# Designing a minibinder against a Sulfolobaceae TFIIIC B-block binding domain protein

This site poses a problem of mixed chemistry. Helices presenting aromatic, aliphatic and polar side chains lie beside lysine-rich strands and the loop that joins them. A binder must cover the greasy patches while finding partners for the charged and polar groups between them.

The target was a Sulfolobaceae protein annotated as containing the B-block binding subunit domain of TFIIIC.

Target sequence: MDETIEEFLSTPLKLLLIIAKYGDNGIAQYDLIYNTRMSSGTVLKHTKLLADKGLIQIIETKTEVGSKKKIFKITEKGKRVVEEINKLLNDINVVEVT

Starting design, an 82-residue minibinder: PLDFTEDELMDAAAEYFEANGLDEELMFQVNYAMPRFLDQYENPDPTQDELIDALVEGLSPKIPMSKDELRALFTFIFDRLQ

This is the structural model for those sequences.
Amino acid sequence: MDETIEEFLSTPLKLLLIIAKYGDNGIAQYDLIYNTRMSSGTVLKHTKLLADKGLIQIIETKTEVGSKKKIFKITEKGKRVVEEINKLLNDINVVEVT
Amino acid sequence: PLDFTEDELMDAAAEYFEANGLDEELMFQVNYAMPRFLDQYENPDPTQDELIDALVEGLSPKIPMSKDELRALFTFIFDRLQ
């Protein structure tokens, strides 16, 4: 994807698009942090916002050694929002002759 | 089993890197490899030394840090979690 076109999106919407790529499987927090190069605090802030709006689900699980990890999954509402974002980005990216 | 969050690990690692003036890209590599290693680690009840040893050996081929540097990092991290 063209990184320049994503500059039109706020940080929480960029995160939503990334989380959406992983569908029903979701993405682990450590993968999201690595893919975005955001601090853990920034990711926490924006994922809480996305969850508060019902766009993602935050799933907490425990590993064998006892560490608590987070997985982010897109919701059905989130999928609909992503579809609208992709339509918007496509319209922005299309050159029209007038 | 131990009881901590990945957020606690990552925050401690970031503090260590900032305090020691270490490269930010290296911090992101650690904060990716460390939780992935722990996710795959099957011993439910290690001692702190056993876990630190396993992390040093598991991450040393993936991270451009010496084993001594990794041991110092993980000692700092897990001392904070006590």

All structures and binding outcomes here were computed from modelled interfaces, not measured.

At the start, the binder's N-terminal loop and first helix lay against target K68, K69 and K70, while its second helix crossed target Y30, I33 and Y34. Each variant was compared with the working design, the best one so far. Below, target residues are labelled as such, and all others belong to the binder.

## P35L

P35L strengthened predicted binding and became the working design. Both proline and leucine packed against target Y30 from the second helix, and D39 now touched that ring too, although M10 left it. Leucine restores a backbone NH and probably suits the helix better while keeping a nonpolar surface against the tyrosine.

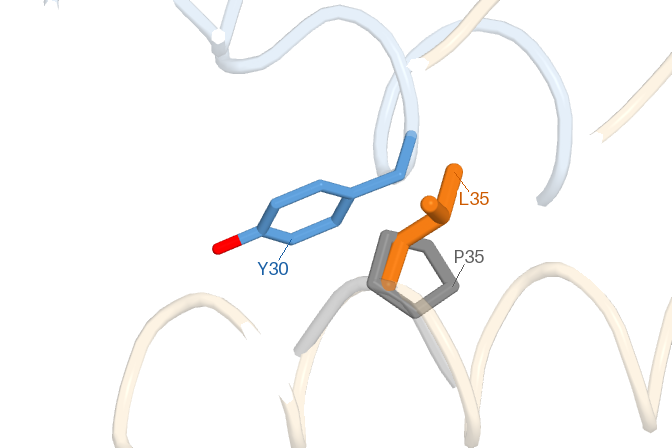
P35L beside target Y30, with the old side chain gray, the new one orange and target residues blue. Dashes in these pictures mark polar contacts in a single prediction; the discussion ignores those that don't recur across predictions.

## F28L+L38F

Predicted binding was weaker with F28L+L38F, which was dropped. In the second helix, F28 had rested on target I33, R37 and M38, whereas leucine exchanged target M38 for Y34. Position 38 met target V65 with either side chain. Losing the broad ring at 28 may have mattered, but neither change was tested alone.

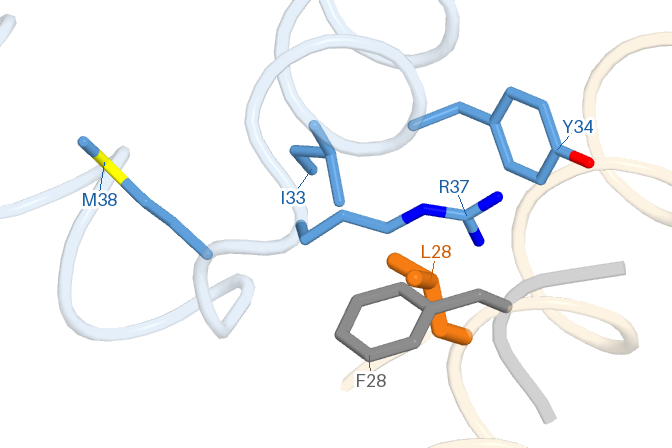
F28L with target I33, Y34, R37 and M38.

## D39M+E42D

D39M+E42D made predicted binding far weaker and was discarded. D39, in the second helix, had hydrogen-bonded to target Y30 and formed a salt bridge with target K69, while loop residue E42 only grazed target E64. The variant could not be placed reliably on the target. Methionine cannot reproduce those carboxylate interactions, making it the likelier cause.

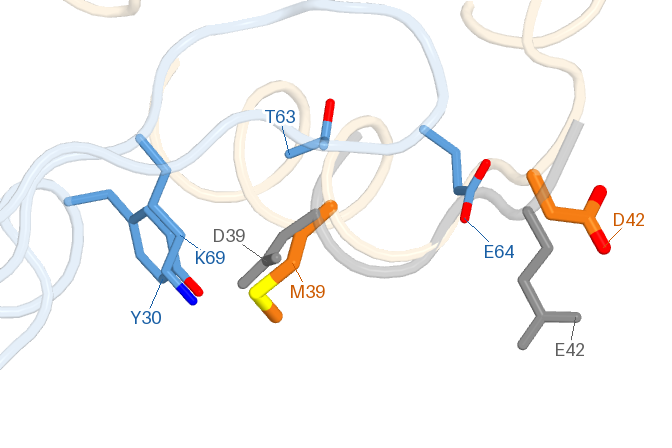
D39M+E42D with target Y30, T63, E64 and K69.

## D3N+E6D

With D3N+E6D, predicted binding grew stronger, and both changes were kept. In the N-terminal loop, a salt bridge to target K68 became a hydrogen bond. In the first helix, the shorter D6 gave up hydrogen bonds to target Q29 and the backbone of target K70, but retained its backbone pairing with target K68. L2 also settled against target V65, G66 and S67, and this new packing may have outweighed the polar losses.

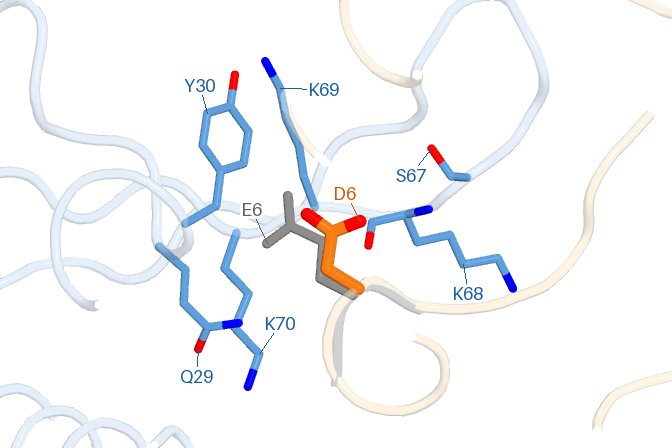
E6D with target Q29, Y30, S67, K68, K69 and K70.

## D6E+F28Y

D6E+F28Y weakened predicted binding, so the working design stood. E6 regained its hydrogen bond to target Q29, and Y28 kept the phenylalanine's packing while adding a hydrogen bond to the backbone of target R37. However, L2 lost its packing on target V65, G66 and S67. Extra hydrogen bonds evidently did not guarantee a better interface.

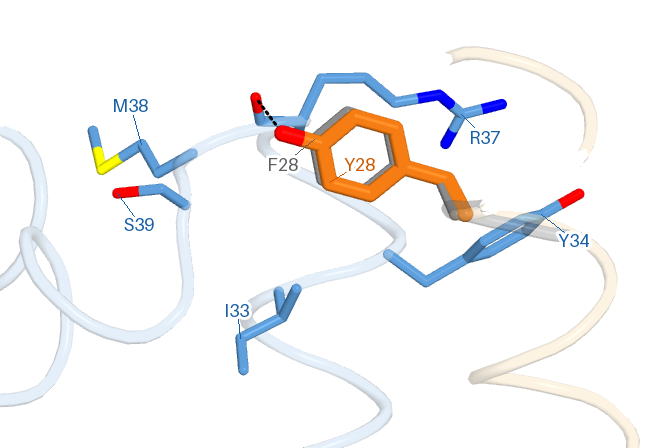
F28Y with target I33, Y34, R37, M38 and S39.

## N3D

N3D gave weaker predicted binding and was rejected. The salt bridge to target K68 returned in place of the hydrogen bond, but L2 slipped off target S67 and L38 off target V65. This isolated change favored the neutral amide, perhaps because an exposed ion pair was worth less than the packing nearby.

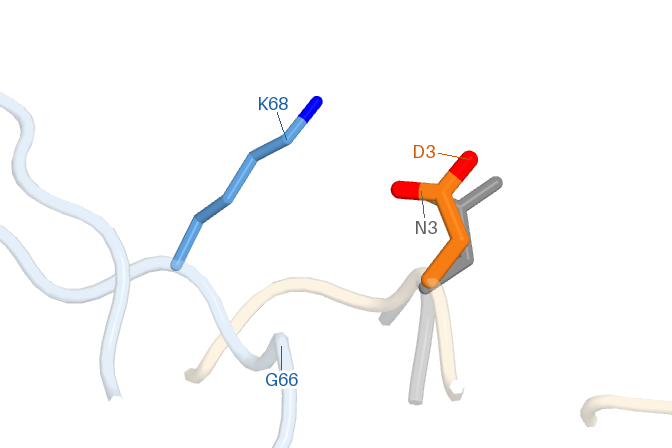
N3D with target G66 and K68.

## D7Y+D39E

Predicted binding became much weaker with D7Y+D39E, and neither change was kept. D7, in the first helix, had hydrogen-bonded to target Q29 and paired with target K70. Tyrosine abandoned both for packing on target S40 and L44. E39 preserved the polar links to target Y30 and K69 but stopped packing on target Y30 and T63. Either loss could have contributed.

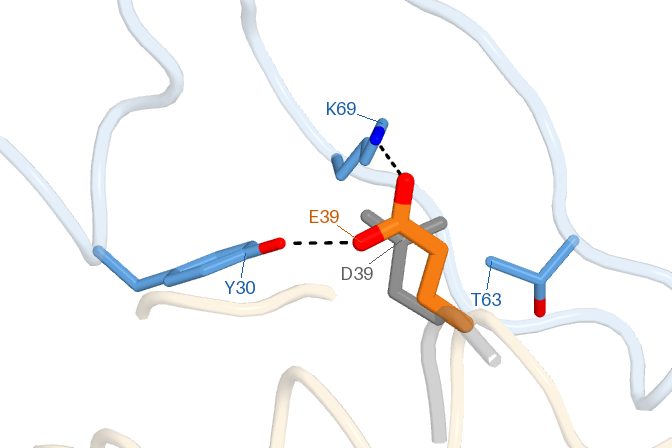
D39E with target Y30, T63 and K69.

## L38W+E42D

L38W+E42D was dropped after predicted binding came out far weaker. L38 had lain against target V65, and E42 had scarcely reached target E64. No dependable bound arrangement emerged for the variant. Tryptophan may have been too bulky, but E42D was present in both variants that could not be placed, so it also remained a suspect.

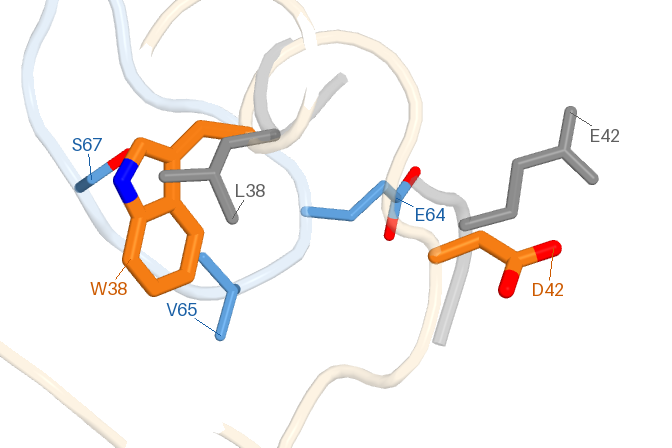
L38W+E42D with target E64, V65 and S67.

## D6E+L35P

The double reversion D6E+L35P left predicted binding much weaker and was set aside. Position 6 still met target K68 and K69, and position 35 still met target Y30. L2 again lost its packing on target V65, G66 and S67, as it had in the previous variant carrying D6E. Proline may additionally have strained the second helix.

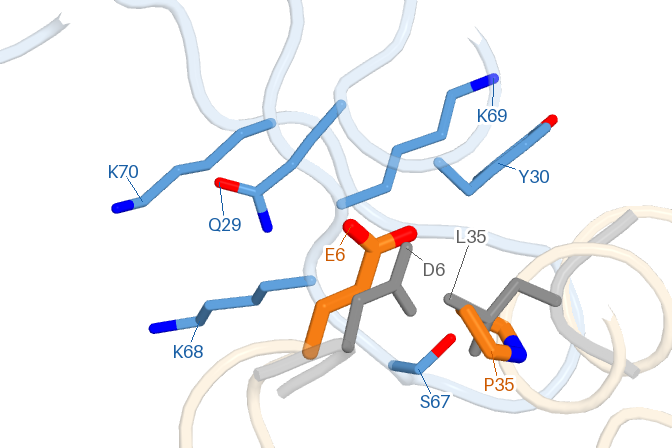
D6E+L35P with target Q29, Y30, S67, K68, K69 and K70.

## D39E

On its own, D39E made predicted binding far weaker and was rejected. Glutamate again kept the hydrogen bond to target Y30 and the salt bridge with target K69, but lost packing on target Y30 and T63. R36 also left target Y30. One extra methylene apparently spoiled a close fit, and it could by itself account for the outcome of D7Y+D39E.

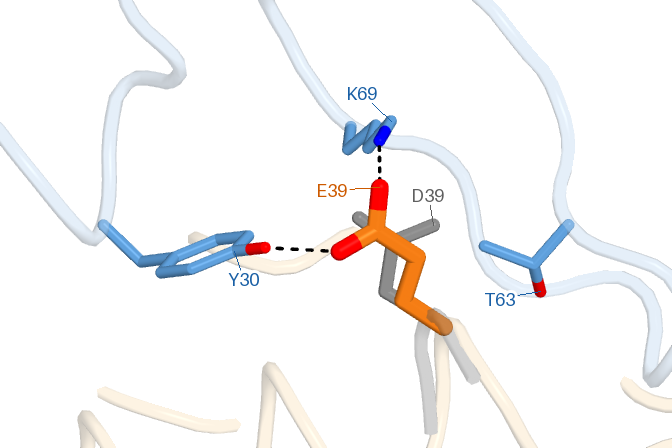
D39E with target Y30, T63 and K69.

## Y41K

Much weaker predicted binding followed Y41K, which was not retained. Both side chains touched target V65 from the loop after the second helix. Although a few contacts appeared elsewhere, L2 lost its backbone hydrogen bond to target V65 and its packing on target V65 and G66. An aromatic ring probably covers the valine better than a flexible, charged chain.

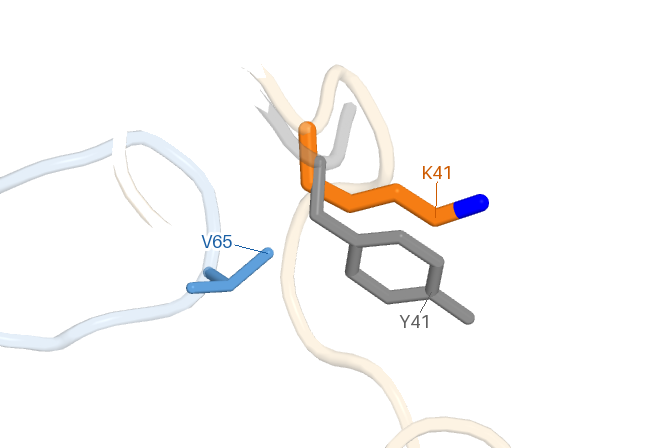
Y41K beside target V65.

## D7W

D7W weakened predicted binding and was discarded. Tryptophan lay along target K68, K69 and K70, sacrificing the hydrogen bond to target Q29 and the salt bridge with target K70. L2 also let go of target V65 and G66. Packing against lysines seemed a poor substitute for pairing with their charge.

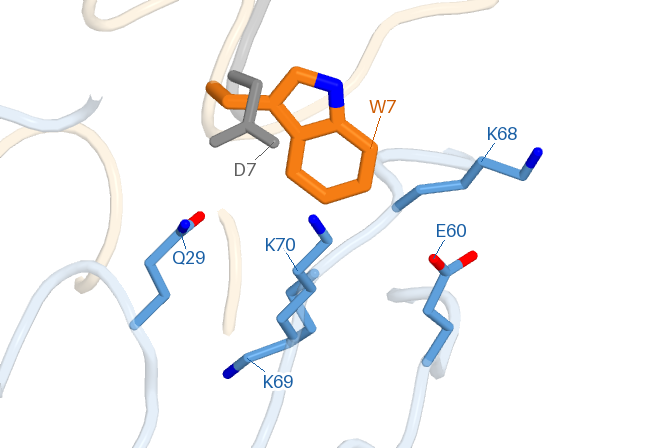
D7W with target Q29, E60, K68, K69 and K70.

## L2G+P44R

For L2G+P44R, predicted binding was far weaker, leaving the working design unchanged. L2 had both packed against and hydrogen-bonded to the turn at target V65, whereas glycine made no lasting contact. Loop position 44, previously at the fringe, gained a salt bridge with target E64. That ion pair probably could not repay the loss of leucine, though the changes were not separated.

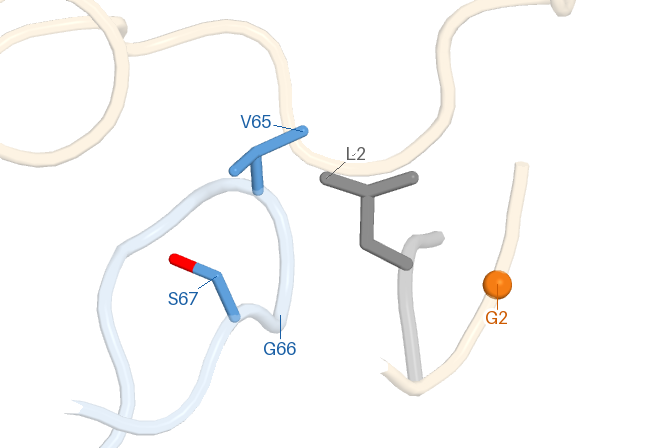
L2G with target V65, G66 and S67.

## Y32N+E42T

Y32N+E42T yielded stronger predicted binding, and both changes were carried forward. In the second helix, Y32 had packed on target Y30, D31 and Y34. Asparagine kept the hydrogen bond to target D31 and the contact with target Y34, and added a hydrogen bond to the backbone of target Y30. R36 gained a salt bridge with target D31, possibly using space the ring had vacated. T42 only brushed target E64, but removing a negative charge there may also have helped.

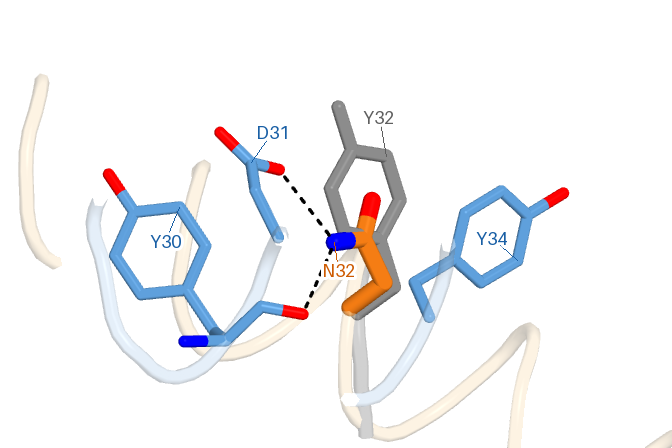
Y32N with target Y30, D31 and Y34.

## L35F

L35F made predicted binding much weaker and was dropped. Phenylalanine packed on target Y30 as leucine had, so the local contacts did not explain the result. Farther away, L2 lost its hold on target V65 and G66, hinting that the larger ring shifted how the binder sat.

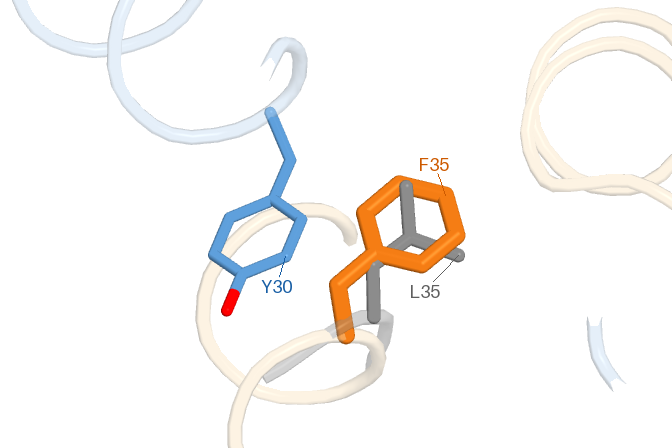
L35F beside target Y30.

## D7E+L35E

Predicted binding was far weaker with D7E+L35E, which was also rejected. E7 preserved the links to target Q29 and K70, while E35 stayed against target Y30 and added a salt bridge with target K69. Yet L2 lost packing on target V65 and G66, and D39 on target T63. Placing a charge where leucine had covered the tyrosine may have been costly, although the longer side chain at 7 could share responsibility.

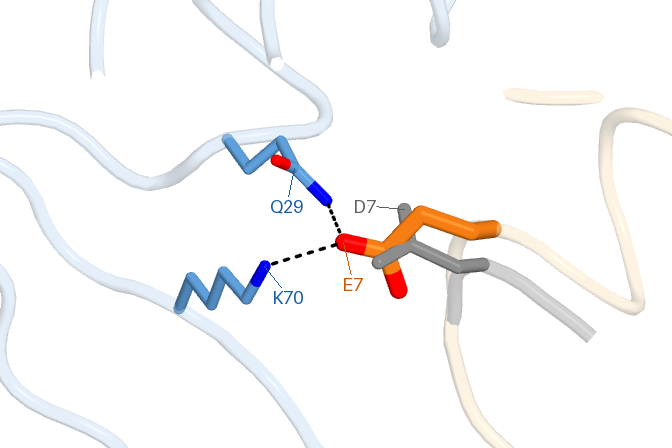
D7E with target Q29 and K70.

## The final design

The best design overall carried D3N+E6D+Y32N+P35L+E42T. Its interface was modelled with confidence, and its predicted binding was far stronger than that of the starting design.

Final sequence: PLNFTDDELMDAAAEYFEANGLDEELMFQVNNAMLRFLDQYTNPDPTQDELIDALVEGLSPKIPMSKDELRALFTFIFDRLQ

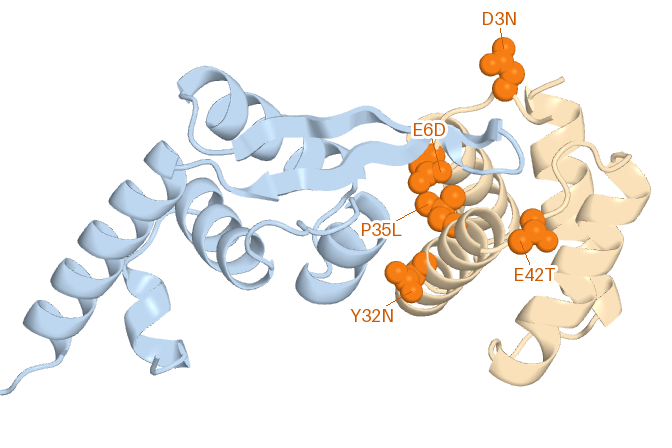
The final complex, with the target pale blue, the binder pale orange and side chains that differ from the start shown as orange spheres.

## What this target wants from a binder

Around target Y30, the predictions favored a medium aliphatic side chain at 35 and a short carboxylate at 39 that also reached target K69. The best design had N32 and R36 sharing target D31, and F28 covering target I33, R37 and M38, although their separate contributions were not isolated.

Along the lysine-rich strand, the predictions favored neutral N3, short D6, and D7 linking target Q29 and K70. At target V65 they favored packing by L2 and aromatic Y41. Loss of L2 contacts accompanied many variants with weaker predicted binding, even when the change lay far away.

The predictions argued against proline or phenylalanine at 35, glutamate at 39, tryptophan at 7 and lysine at 41, and less directly against aspartate at 42. Above all, they discouraged adding a salt bridge or hydrogen bond at the expense of close packing.